Designing a minibinder against a DUF985 domain-containing protein

Target, a DUF985 domain-containing protein: MTKDQAALPEWAQPLGLTPHPEGGWYAETWRSELILPAASLPGYDGDRAAGTAIYFVLLPGEESAWHTVRGAEMWLFHRGAPVELDLGGDGAVPIGVGPTGIEHTETIVVGPDIAAGHRPQALVPPGHWQRARAVGTEAALVSCVVVPGFDFADFRLA

Starting binder: HKMSKAAKRYLRVLEWMIRETLKRAKKEKKKGRPEPKHLKVELIAIDEGATFEVDVIIDKDNNVKILGLEALSEDVKQDVIDLINERFG

A model of the two together, with the target as the first chain:
Amino acid sequence: MTKDQAALPEWAQPLGLTPHPEGGWYAETWRSELILPAASLPGYDGDRAAGTAIYFVLLPGEESAWHTVRGAEMWLFHRGAPVELDLGGDGAVPIGVGPTGIEHTETIVVGPDIAAGHRPQALVPPGHWQRARAVGTEAALVSCVVVPGFDFADFRLA
Amino acid sequence: HKMSKAAKRYLRVLEWMIRETLKRAKKEKKKGRPEPKHLKVELIAIDEGATFEVDVIIDKDNNVKILGLEALSEDVKQDVIDLINERFG
């Protein structure tokens, strides 16, 4: 199964991106050869690479749906639209502003304009719900680094 | 039958995890290090109040087997079977 690579901006096409089930496009750029044993990783079901990194692209109007990753995840801005990153807590479901509830979520704008309150990098704490969207009319490129390294057993999508 | 939004998301995640695991398994086999993989593929469907879960076994010859199908509703179970046969059979 293939998505049309022509949907990506030309600058992104050489990056080897494929669709991510959460939304957006990704390519793994690094997986550490240093392996952390399961015995040193409370809450993990097996060994993990010490860290992993991906390129991640959101096209205009694309969203990364609510998801969690067991490890900590750092978002690092590279180019294009700023990314609005919402954190939804570490509970069984993401916490949002509702008509009847008080929300303690954080919204981080991952982007280059520090004077406007953007953060060029943002950390999602281990196991916290996160979602994201590109703001505006350009595609966004970030890196996402996960420590300990990403494994499919660590991923939940809503 | 019509596939729910949550079931569609689940099948996307399931297909993705199998495909990426097979890619890595083929790499390791080429390096002379074939190794079976065991995946637990879970989705918590918040908007439908449902959880979907199966275990996927990929053996050292890269054959795909699914366990835990009986815990799924009959519709979702058939969708999983169809996916496996169509994409990985």
């Amino acid at each position: 199964m293939t998505k049309d690579q022509a949907a990506l901006p030309e600058w992104a096409q050489p990056l080897g991106l494929t669709p991510h089930p959460e939304g957006g496009w990704y390519a793994e750029t690094w997986r550490s050869e240093l392996i952390l044993p399961a015995a040193s990783l409370p809450g993990y079901d097996g060994d993990r690479a010490a860290g992993t990194a991906i390129y991640f692209v959101l096209l205009p109007g694309e969203e990364s749906a609510w998801h969690t990753v067991r490890g900590a995840e750092m978002w690092l801005f590279h180019r294009g639209a700023p990314v609005e990153l919402d954190l939804g807590g570490d509970g069984a479901v993401p916490i949002g502003v509702g008509p009847t509830g008080i929300e303690h979520t954080e919204t981080i704008v991952v982007g280059p304009d520090i004077a406007a309150g953007h953060r060029p990098q943002a950390l999602v704490p281990p196991g916290h719900w996160q979602r994201a969207r590109a703001v505006g009319t350009e595609a966004a490129l970030v890196s996402c680094v996960v420590v300990p390294g990403f494994d499919f057993a660590d991923f939940r999508l809503a | 039958h019509k596939m729910s939004k949550a079931a569609k998301r689940y099948l996307r995640v399931l297909e993705w995890m199998i495909r990426e695991t097979l890619k890595r398994a083929k790499k390791e086999k080429k390096k002379g290090r074939p190794e079976p993989k065991h995946l637990k593929v879970e989705l918590i469907a918040i908007d439908e109040g449902a959880t979907f879960e199966v275990d996927v076994i990929i053996d050292k010859d890269n054959n795909v087997k699914i366990l835990g199908l009986e815990a799924l509703s009959e519709d979702v179970k058939q969708d999983v079977i169809d996916l496996i046969n169509e994409r990985f059979g």

Every structure and binding outcome here is a computed prediction, not a measurement.

1. Q: What comes of changing binder arginine 87 to lysine, at a helix 2 position with no lasting target contact? A: The variant is about level by the score, so the starting binder remains the working design. Lys87 makes no lasting contact either and keeps the charge, which probably explains the tie.

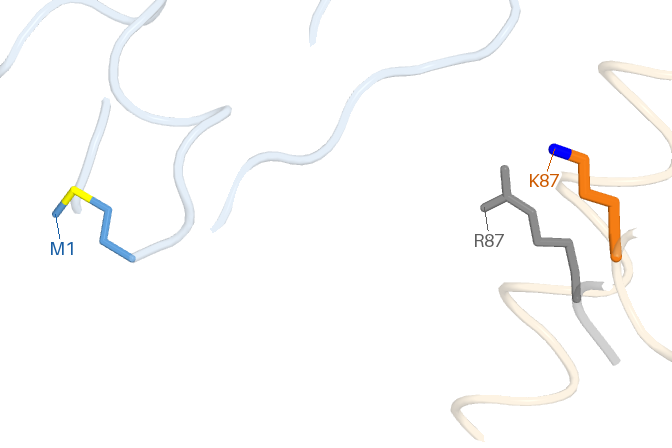
Arginine 87 to lysine with target Met1, showing the old side chain in gray, the new in orange and the target in blue. The close-ups each come from a single predicted structure, whose polar contacts are dashed; only those that persist from model to model count as bonds in the text.

2. Q: Binder Met17, in helix 1, rests against target Phe152 and Phe155. How does methionine 17 to lysine fare? A: The variant is expected to be a stronger binder and becomes the working design. Lys17 still lies against Phe152 and hydrogen-bonds to the backbone of both phenylalanines, so a long carbon chain with a donor at its tip seems to suit this site. Nearby contacts shift too: binder Arg24 gains a salt bridge to target Asp151, while binder Trp16 stops packing against target Tyr26.

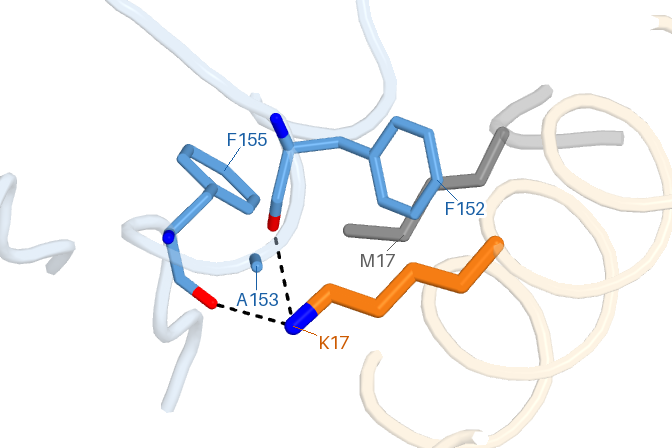
Methionine 17 to lysine, with target Phe152, Ala153 and Phe155.

3. Q: Binder Val13 touches target Leu157, binder Arg24 meets target Asp151 and Phe152, and binder His38 has no regular partner. What follows from valine 13 to leucine, arginine 24 to leucine and histidine 38 to lysine? A: The variant is superior by the score, and all three substitutions carry forward. Leu13 reaches target Pro21, Phe155 and Leu157, Leu24 gives up the salt bridge and lies against target Arg31 and Phe152, and Lys38 grazes target Asp45 and Ala153. Broader nonpolar packing is a plausible reason, though no single substitution can be credited.

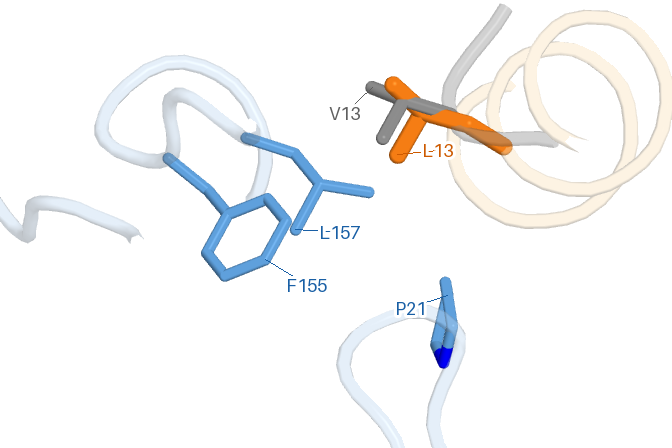
Valine 13 to leucine, with target Pro21, Phe155 and Leu157.

4. Q: In strand 1, binder Glu42 just brushes target Arg156 and Leu157. What does glutamate 42 to asparagine do? A: The variant is far inferior by the score and is dropped. It cannot be placed reliably on the target. The negative charge near Arg156 may matter more than the light contact suggests.

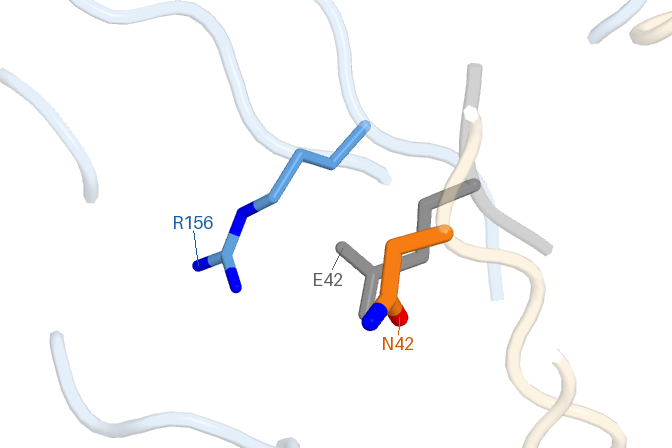
Glutamate 42 to asparagine, with target Arg156.

5. Q: Binder Ile46 sits in a loop against target Pro94 and Ala158. What happens with isoleucine 46 to proline? A: A much weaker binder is expected, so the working design keeps Ile46. No dependable bound arrangement emerges. Proline has less reach and restricts the backbone, either of which could spoil the loop's fit.

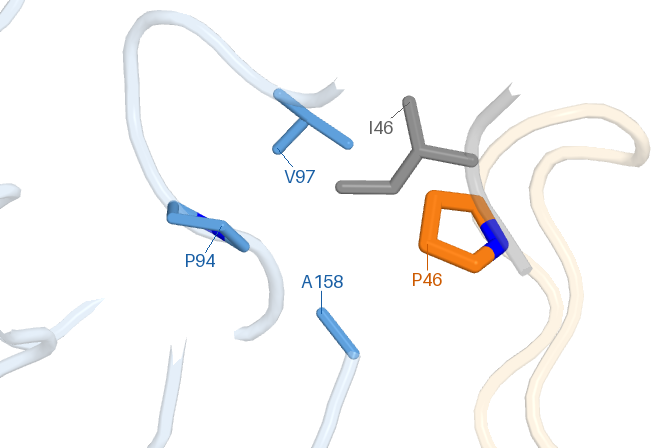
Isoleucine 46 to proline, with target Pro94, Val97 and Ala158.

6. Q: Binder Arg9 hydrogen-bonds to the backbone of target Ala158, binder Leu13 contacts target Pro21, Phe155 and Leu157, and binder Glu20 leans on target Phe152. How do arginine 9 to methionine, leucine 13 to phenylalanine and glutamate 20 to leucine fare together? A: By the score the variant is far inferior, and it is set aside. Its position on the target is uncertain. A lost hydrogen bond at position 9 or crowding at 13 could be responsible, but the three effects cannot be separated.

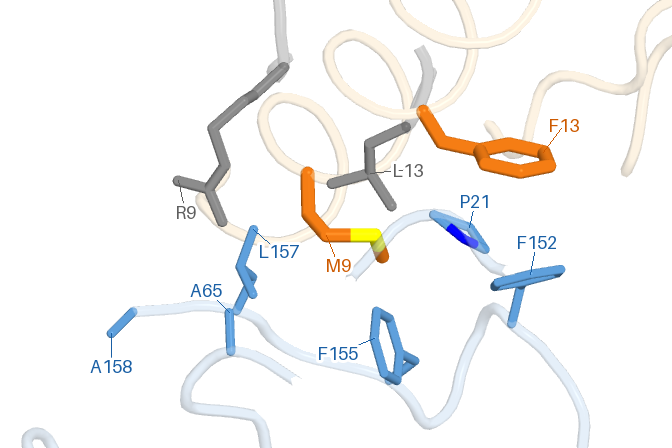
Leucine 13 to phenylalanine and arginine 9 to methionine, with target Pro21, Phe155, Leu157 and Ala158.

7. Q: Binder Lys31 forms a salt bridge with target Glu33, binder Glu35 lies near the like-charged target Asp47, and binder Leu43 covers target Leu157 and Ala158. What results from lysine 31 to glutamate, glutamate 35 to alanine and leucine 43 to glutamate? A: This variant is expected to be a far weaker binder and is not kept. Glu31 and Ala35 have no stable partners, Glu43 only skims Leu157, and binder Ile46 loses its packing against Ala158. The broken salt bridge and a charge on a nonpolar patch may both contribute.

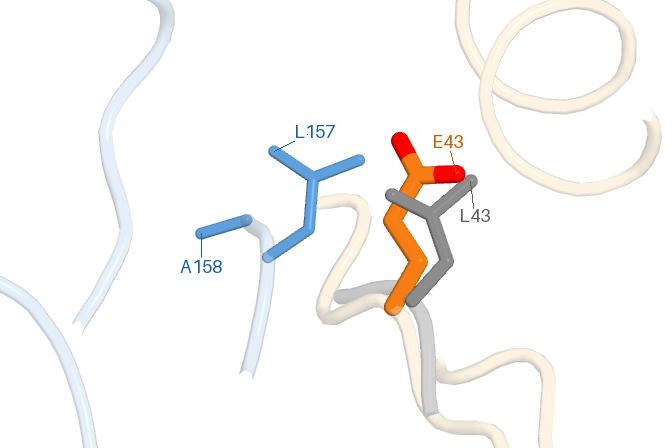
Leucine 43 to glutamate, with target Leu157 and Ala158.

8. Q: Binder Arg9 hydrogen-bonds to target Ala158, binder Lys17 bonds to and lies against target Phe152 and Phe155, and binder Thr21 grazes Phe152. What about arginine 9 to lysine, lysine 17 to phenylalanine and threonine 21 to glycine? A: The variant is inferior by the score, and the working design stands. Lys9 keeps the hydrogen bond and touches target Leu157, while Phe17 keeps the packing but loses the backbone bonds. That loss may be the cause, or glycine may loosen the helix.

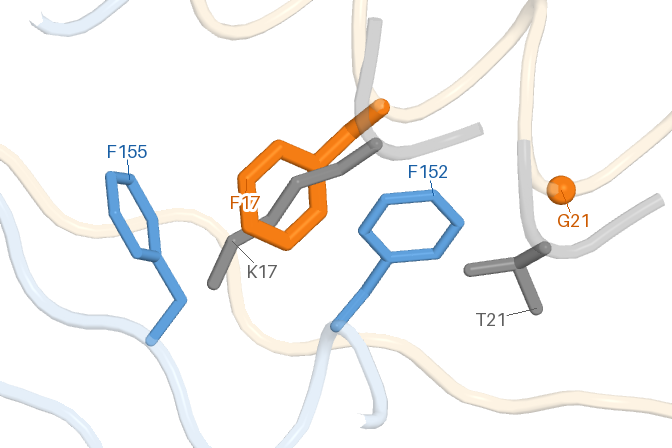
Lysine 17 to phenylalanine and threonine 21 to glycine, with target Phe152 and Phe155.

9. Q: Where binder Glu42 lightly meets target Arg156 and Leu157, what is the effect of glutamate 42 to leucine? A: The expectation is a much weaker binder, so Glu42 stays. No convincing complex is predicted. Both a polar and a nonpolar neutral replacement fare badly, which points to the charge as the useful feature.

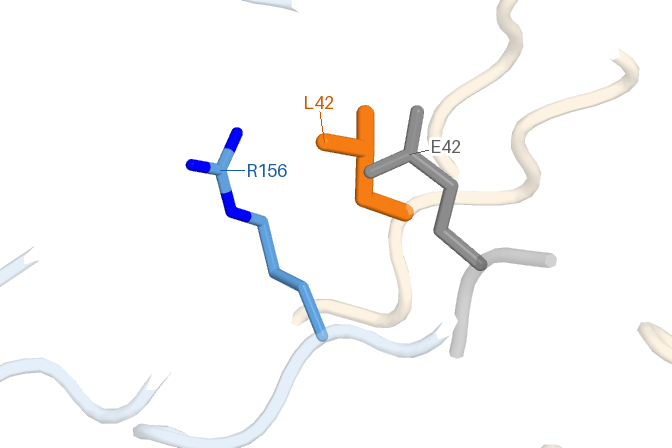
Glutamate 42 to leucine, with target Arg156.

10. Q: Binder Arg33 and Lys37 lack regular target partners, while binder Ile46 touches target Pro94 and Ala158. How do arginine 33 to glutamine, lysine 37 to leucine and isoleucine 46 to lysine turn out? A: The variant is far inferior by the score and is discarded. Its placement is too uncertain to give contacts. A charge at position 46 may suit that nonpolar patch poorly, although the other substitutions could share the blame.

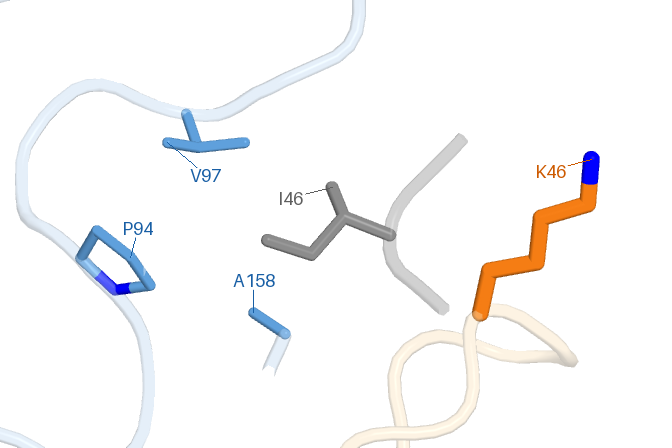
Isoleucine 46 to lysine, overlaid on the working design's pose, with target Pro94, Val97 and Ala158.

11. Q: Binder Leu13 nestles among target Pro21, Phe155 and Leu157, binder Lys17 bonds to target Phe152 and Phe155, and binder Lys37 has no consistent partner. What comes of leucine 13 to tyrosine, lysine 17 to tyrosine and lysine 37 to leucine? A: A far weaker binder is expected, and none of these is kept. The prediction settles on no trustworthy complex. Bulky rings on successive helical turns may crowd the interface, though neither is tested alone.

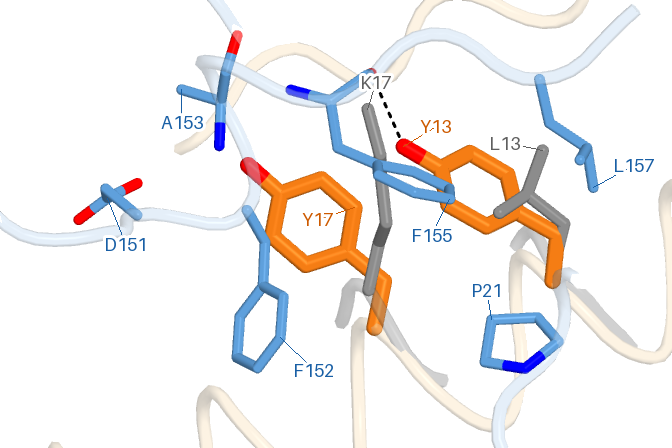
Leucine 13 to tyrosine and lysine 17 to tyrosine, with target Pro21, Phe152, Phe155 and Leu157.

12. Q: Binder Arg9 hydrogen-bonds to the backbone of target Ala158. What does arginine 9 to lysine do alone? A: Predicted binding is about the same, and the working design retains Arg9. Lys9 preserves the bond and touches target Leu157, and binder Lys37 gains a salt bridge to target Asp151. Either positive donor seems to serve, suggesting that the setback in variant 8 comes from position 17, position 21 or both.

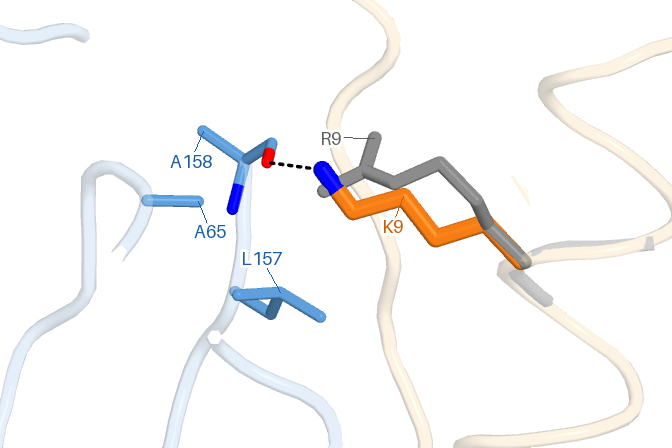
Arginine 9 to lysine, with target Ala65, Leu157 and Ala158.

13. Q: Binder Tyr10 has no lasting target contact, binder Leu24 meets target Arg31 and Phe152, and binder Ile46 meets target Pro94 and Ala158. What follows from tyrosine 10 to arginine, leucine 24 to arginine and isoleucine 46 to proline? A: The variant is far inferior by the score and goes no further. It has no reliable placement on the target. Pro46 has this effect alone in variant 5 and could account for it here, so little is learned about the two arginines.

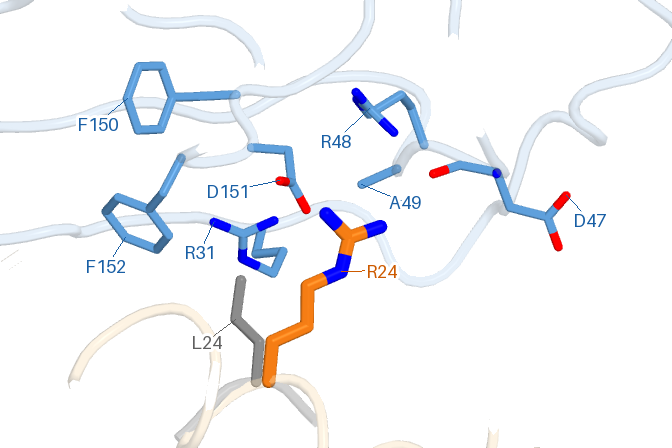
Leucine 24 to arginine, overlaid on the working design's pose, with target Arg31, Asp151 and Phe152.

14. Q: Binder Tyr10, in helix 1, makes no sustained contact with the target. How does tyrosine 10 to phenylalanine fare? A: The variant is superior by the score and becomes the working design. Phe10 makes no sustained contact either. Binder Lys37 gains a salt bridge to target Asp151, but that also appears in variant 12 without benefit, so the contacts do not explain this result.

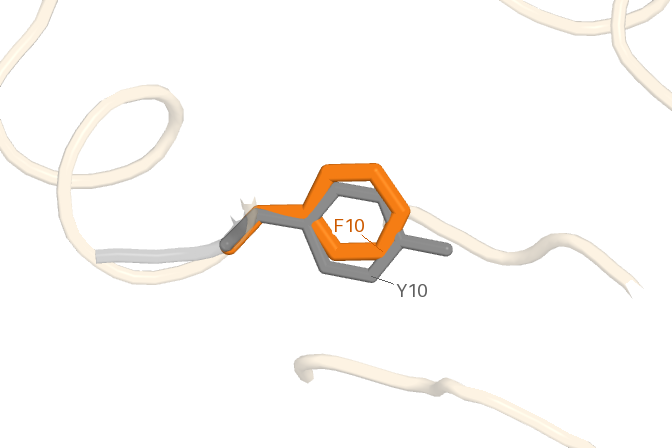
Tyrosine 10 to phenylalanine, with no target residue near enough to draw.

15. Q: Binder Ala7 and Glu35 have no regular partners in the working design, and binder Ile46 touches target Pro94, Val97 and Ala158. What happens with alanine 7 to glutamate, glutamate 35 to lysine and isoleucine 46 to leucine? A: The variant is expected to be a stronger binder, and all three are kept. Glu7 finds no partner, Lys35 forms a salt bridge with target Asp47, and Leu46 lies against target Val93, Pro94 and Ala158. The new charge pair and the reshaped packing may both help, but neither is isolated.

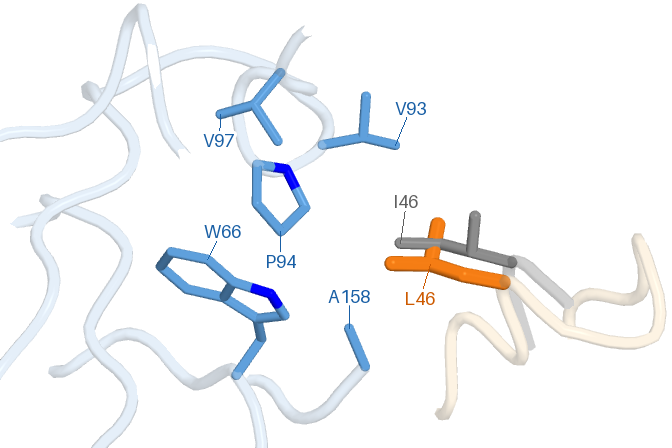
Isoleucine 46 to leucine, with target Trp66, Val93, Pro94, Val97 and Ala158.

Variant 15 is the best design overall. It is far superior to the starting binder by the score, and its interface is predicted with confidence.

Final binder: HKMSKAEKRFLRLLEWKIRETLKLAKKEKKKGRPKPKKLKVELIALDEGATFEVDVIIDKDNNVKILGLEALSEDVKQDVIDLINERFG

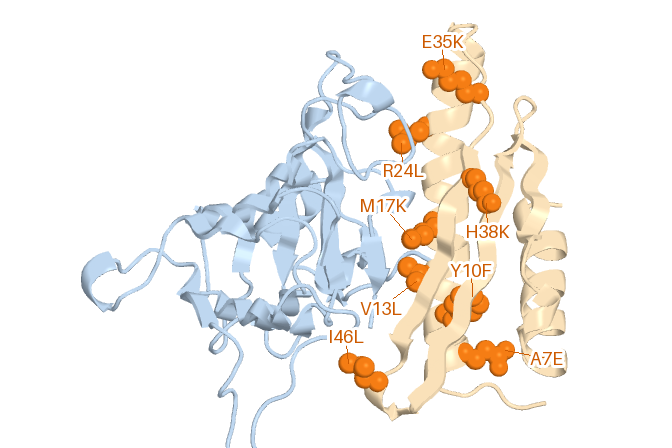
The final complex, with the target pale blue, the binder pale orange and side chains that differ from the start as orange spheres.

The predictions favor a binder whose helix 1 covers target Pro21, Phe152 and Phe155 with nonpolar surface. Binder Leu13 and Leu24 supply this alongside Trp16, which is never varied and also hydrogen-bonds to target Tyr26. Long hydrogen-bond donors are favored for reaching the target backbone: lysine at binder position 17, and arginine or lysine at 9.

Along the binder's strand 1 and adjoining loops, the predictions favor glutamate at 42, which finally forms a salt bridge with target Arg156, and aliphatic side chains at 43, 44 and 46 around target Ala158, with binder Ile44 bonding backbone to backbone with target Leu157. Binder Lys35 and Lys37 complement target Asp47 and Asp151.

The clearest things to avoid are a neutral residue at binder position 42 and proline at 46. Aromatic rings at 13 or 17 and charges at 43 or 46 also look unfavorable, though that evidence comes only from combined substitutions.